The target is an ASCH domain-containing protein.

Target sequence: MISTEEYKRTDAQPELYTLLSTGRVLHLTLKRKWFEMIAKGIKTEEYREIKPYWTKRFKNFLVEQPFDYIIFKNGYAKNCPEMKVELLGIEFGESKVEWSGEKQKCYVLKLGKILYCNALM

Starting nanobody, numbered sequentially along the chain: EVKLVESGGGLVQPGGSLRLSCAASGSLSSLEMVGWYRQTPGKQRDLVADILGEDLIDYGDSVKGRFTISRDNTKNTVYLQMNSLKPEDTAVYYCYGVTEGGRLYWGQGTQVTVSS

All structures and binding effects here are computed, so experiments could tell a different story.

## Position 52

The first mutant changes L to A at position 52, in CDR2, where the leucine rests against target F92. The calculation strongly disfavors it. No reliable pose emerges, but alanine is probably too small to cover this hydrophobic patch. The starting design remains the current lead.

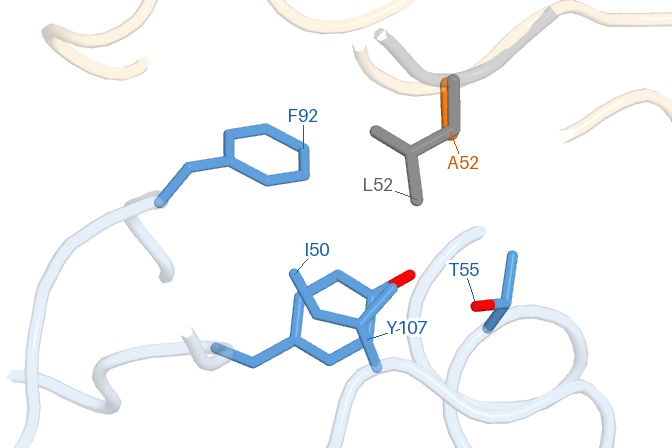
L to A at position 52, overlaid on the earlier pose, with the old side chain gray, the new one orange, and target I50, T55, F92 and Y107 blue. Each close-up shows one of several predicted models, with close polar atoms joined by dashes; only those that persist from model to model count as bonds in the text.

## Position 96

In CDR3, Y to E at position 96 replaces a ring that lies against target V63. This is predicted to destabilize the complex severely. The model cannot place the binder with confidence; a carboxylate is presumably a poor partner for valine.

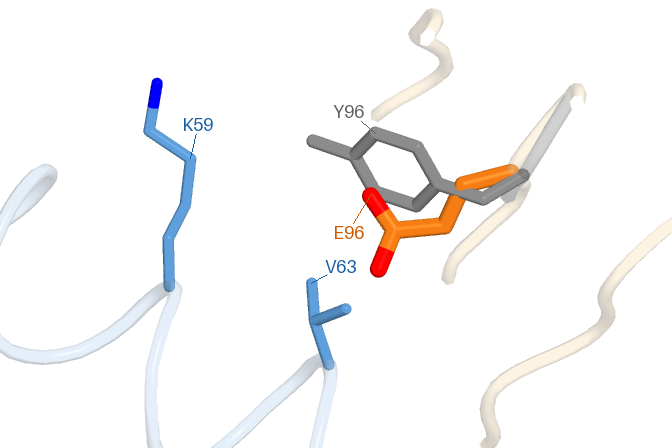
Y to E at position 96, overlaid on the earlier pose near target K59 and V63.

## Position 101

G to R at position 101 adds a side chain where CDR3 only grazes target I90 and E91. The replacement is expected to help, and this mutant becomes the current lead. Arginine makes the same light contacts, so packing does not explain the gain, though attraction to the acidic E91 may contribute.

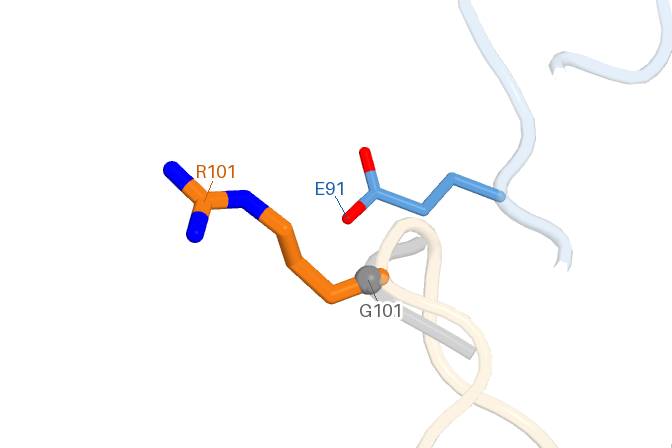
G to R at position 101, beside target E91.

## Positions 29, 31, 54 and 100

This mutant combines S to A at position 29, L to F at 31, E to D at 54 and E to R at 100. Of the old residues, only E100 engages the target, through packing and a backbone hydrogen bond with F92. Predicted binding is about the same, and the current lead stays. Binder R100 keeps both contacts, as suits a main-chain interaction, while binder E32 loses its salt bridge to target K105.

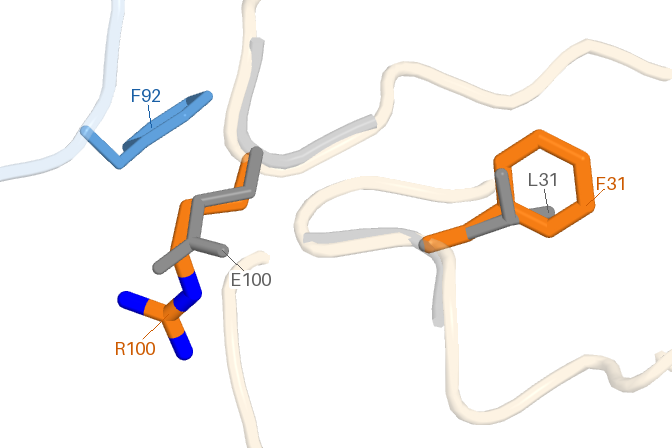
E to R at position 100 and L to F at 31, with target F92 and the old binder overlaid on the new pose.

## Position 52 again

L to V at position 52 shortens the side chain lying against target F92. The calculation favors it, and it is carried forward. Valine lightly brushes target I50, T55, F92 and Y107, and binder L56 now meets target P52. A compact branched residue may let the loop settle while retaining hydrophobic bulk that alanine lacks.

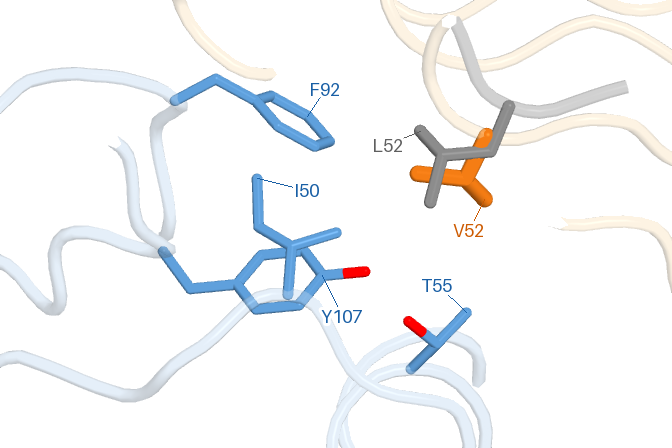
L to V at position 52, among target I50, T55, F92 and Y107.

## Positions 30, 54, 98 and 101

The replacements are S to R at position 30, E to D at 54, V to I at 98 and R to K at 101. In the current lead, S30 and E54 make no lasting contact, V98 touches target L62, and R101 now forms a salt bridge with target E91. The set is predicted to stabilize the complex, and all four are kept.

Binder K101 both pairs with and packs against E91, I98 stays on L62, and V52 settles against target I50. Binder D54 remains free, while R30 sits near the like charge of target K105. A closer fit at 98 and 101 is a plausible cause, but no replacement can be credited alone.

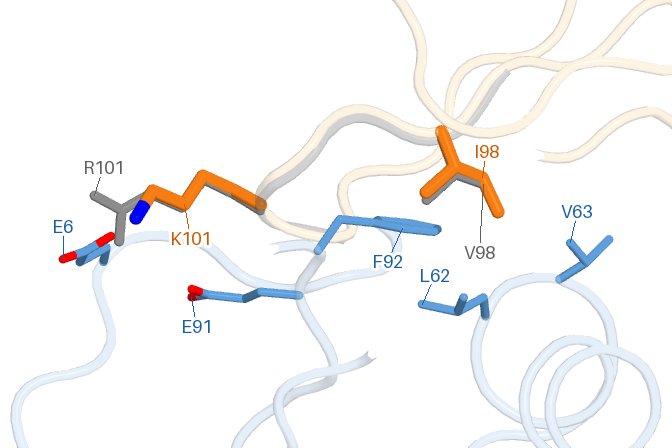
R to K at position 101 and V to I at 98, near target L62, V63, E91 and F92, with the old binder overlaid on the new pose.

## Position 104

L to H at position 104 alters another CDR3 residue that leans on target V63. It is expected to hurt badly. Histidine only skims target L62 and V63, suggesting that a polar ring cannot stand in for leucine on this aliphatic surface.

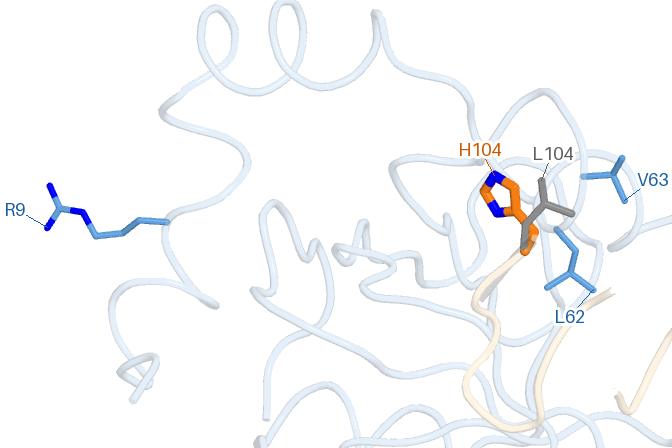
L to H at position 104, with target R9, L62 and V63.

## Position 105

Next door, Y to L at position 105 replaces a residue with no persistent target contact. The calculation is essentially indifferent, so the tyrosine stays. Leucine finds no partner either, and binder V52 loses its packing against target I50 at no evident cost.

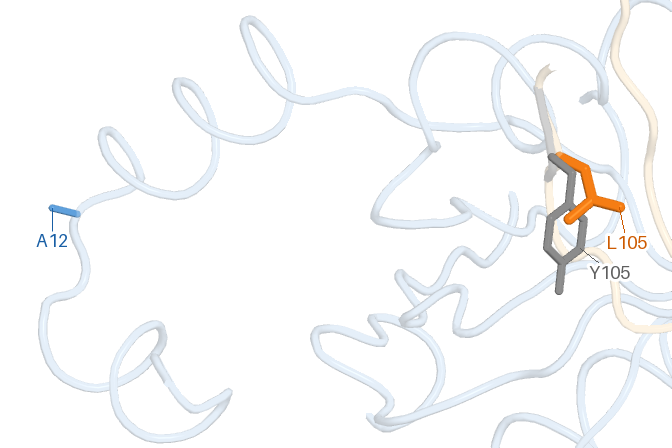
Y to L at position 105, near target A12.

## Position 96 again

Y to G at position 96 removes the ring that rests on target V63. The mutant is heavily disfavored by the calculation. Glycine makes no stable contact, and binder V52 slips off target I50. Together with the glutamate result, this suggests that the tyrosine's packing itself matters, apart from any penalty for charge.

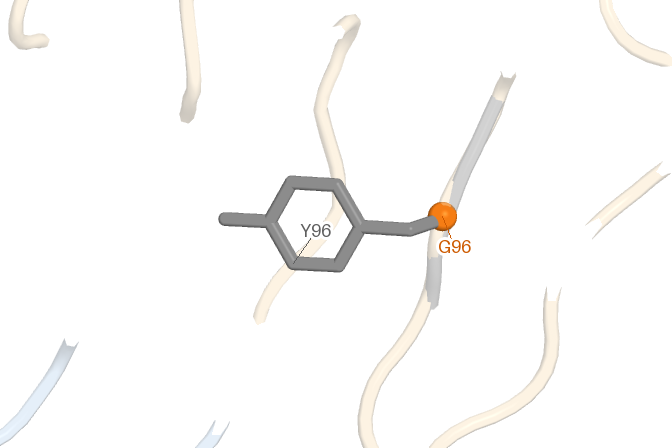
Y to G at position 96, with the old binder overlaid on the new pose.

## Positions 32, 100, 102 and 103

Here E to Q at position 32 comes with E to R at 100, G to W at 102 and R to W at 103. Binder E32 touches target F92 and pairs with K105, and binder E100 bonds to the F92 backbone. Binder G102 grazes target L62 and I90, while R103 has no regular partner. A large destabilization is predicted.

The new W102 lodges against target F58, I90, F92 and Y107, and the pose shifts. Binder Y37 and L104 gain target L62, and binder V52 and R100 pack against F92. However, Q32 lacks the salt bridge, and binder Y96 and W106 leave target V63. The new packing seems not to repay these losses, though the blame cannot be assigned to one replacement.

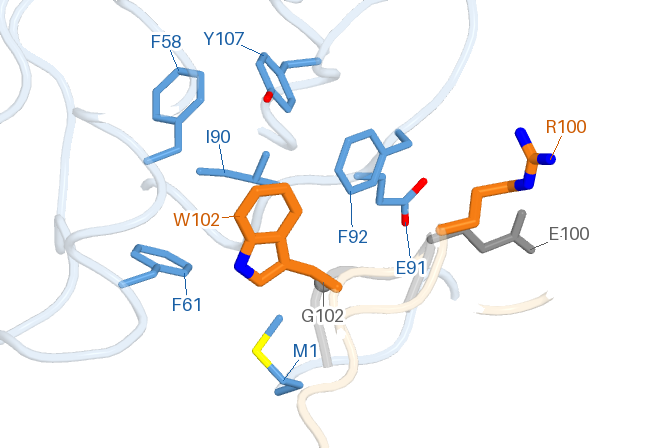
G to W at position 102 and E to R at 100, with target residues including F58, I90, F92 and Y107.

## Position 105 again

Y to V at position 105 puts a small branched residue in place of the unengaged tyrosine. This is expected neither to help nor to hurt, and it is not adopted. Valine also stays clear of the target, which probably explains the tolerance.

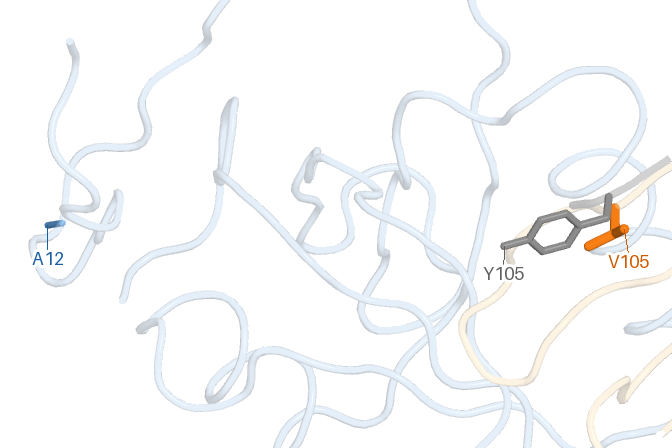
Y to V at position 105, near target A12.

## Position 100

E to Q at position 100 neutralizes the residue whose backbone bonds to target F92. Computed stability hardly moves, leaving the current lead in place. Glutamine keeps the bond and lies against F92, so the main chain appears to matter more here than the charge.

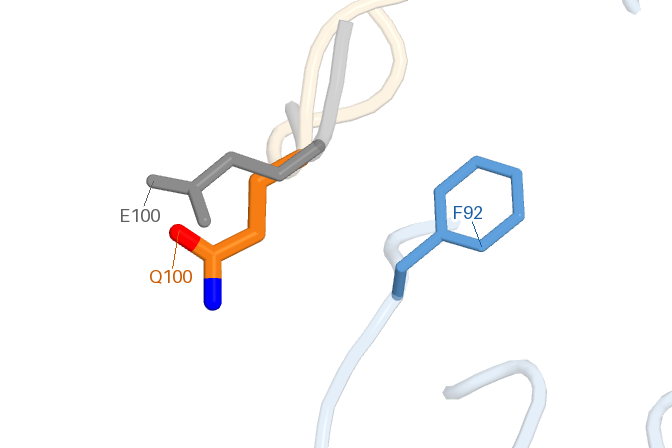
E to Q at position 100, beside target F92.

## Positions 56, 58, 98 and 103

This mutant carries L to P at position 56, D to N at 58, I to L at 98 and R to V at 103. Binder L56 covers target I50, K51 and P52, D58 pairs with target K56 and K59, I98 meets target L62, and R103 is free. The calculation disfavors the combination by a wide margin.

Proline loses the leucine's contacts, and N58 touches target P52 and K56 without salt bridges. Binder L98 retains L62, V103 stays free, and I57 picks up target P52 and T55. The lost CDR2 packing and charge pairing are the likeliest causes.

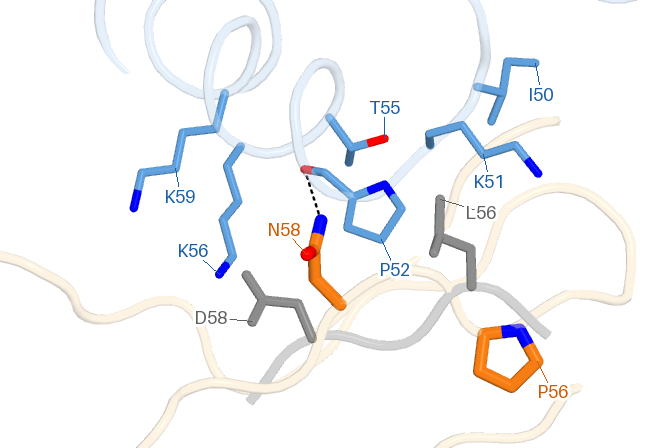
D to N at position 58 and L to P at 56, with target I50, K51, P52, T55, K56 and K59.

## Positions 52, 103, 104 and 105

V to I at position 52 is joined by R to W at 103, L to Y at 104 and Y to F at 105. Beforehand, V52 contacts target I50, L104 contacts target V63, and the other two have no steady partner. The changes are expected to hurt considerably.

Binder I52 reaches target I50 and F92, but L56 loses target K51 and P52. Binder Y104 trades V63 for target Y17 and L62, while W103 brushes target E6 and D11, and F105 brushes D11. Extra bulk at 52 and 104 may disturb both loops, although neither replacement is tested alone.

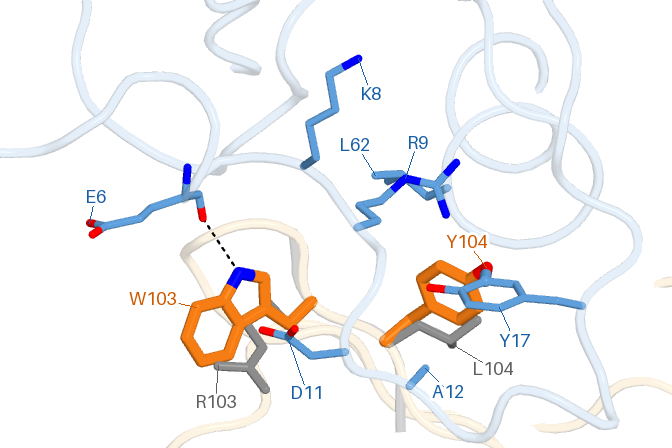
L to Y at position 104 and R to W at 103, with target residues including E6, D11, Y17 and L62.

## Asparagine at position 105

Y to N at position 105 swaps the noncontacting ring for a small amide. The prediction is effectively unchanged, and so is the current lead. Asparagine does not engage the target, and binder K101 loses its packing against target E91. Position 105 seems to accept quite varied chemistry.

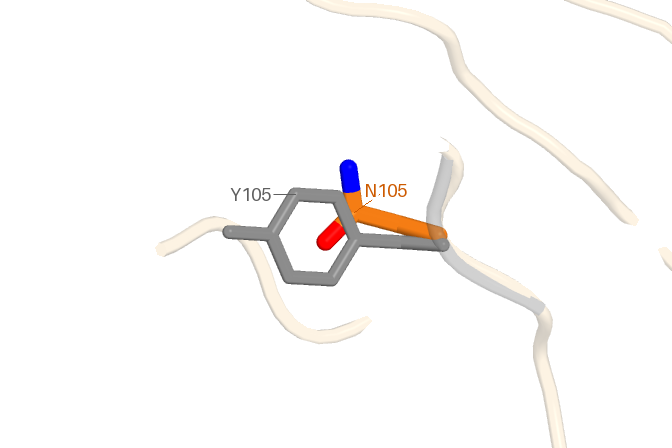
Y to N at position 105, with the old binder overlaid on the new pose.

## Positions 56, 96, 98 and 103

The replacements are L to G at position 56, Y to L at 96, I to F at 98 and R to Q at 103. Binder L56 lies across target I50, K51 and P52, Y96 and I98 sit on target V63 and L62 respectively, and R103 is unengaged. This set is predicted to destabilize the complex greatly. With no trustworthy pose, contacts cannot explain the result, but altering three packing residues at once may be too disruptive.

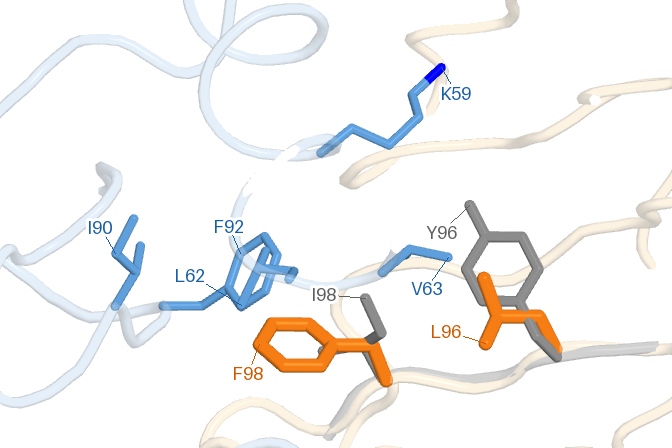
I to F at position 98 and Y to L at 96, overlaid on the earlier pose with target K59, L62, V63, I90 and F92.

## What the target wants

The best design comes from the sixth mutant, and the calculation strongly favors it over the start. It carries R30, V52, D54, I98 and K101.

Its sequence: EVKLVESGGGLVQPGGSLRLSCAASGSLSRLEMVGWYRQTPGKQRDLVADIVGDDLIDYGDSVKGRFTISRDNTKNTVYLQMNSLKPEDTAVYYCYGITEKGRLYWGQGTQVTVSS

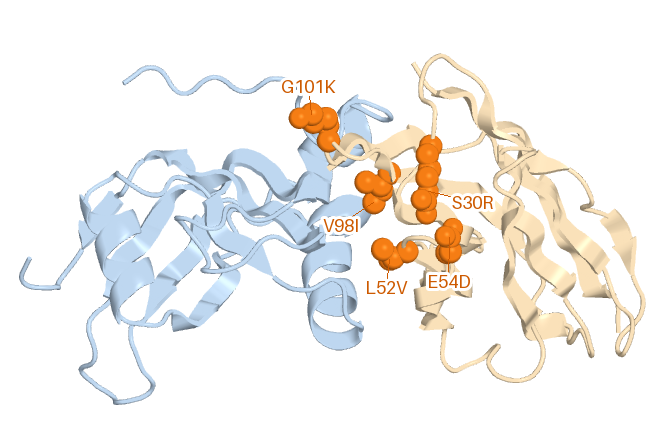
The whole final complex, with the target pale blue, the binder pale orange, and side chains that differ from the start as orange spheres.

The modelled interface is moderately confident. Within that limit, the predictions favor hydrophobic cover for target L62 and V63, supplied by aromatic residues at binder positions 37, 96 and 106 and aliphatic ones at 98 and 104. In CDR2 they favor a compact valine at 52, with leucine at 56 spanning target I50 to P52.

Around this packing, the favored design matches charges: binder E32 with target K105, D50 with target K59, D58 with target K56 and K59, and K101 with target E91. Target F92 is held by binder E32 and M33 and by a backbone hydrogen bond from position 100, whose side chain can vary, as can that at 105.

The predictions argue against alanine at 52, loss of the ring at 96 and histidine at 104. They also disfavor combinations that give up the CDR2 salt bridges or add bulk at the expense of contact with target V63, even when new contacts form elsewhere.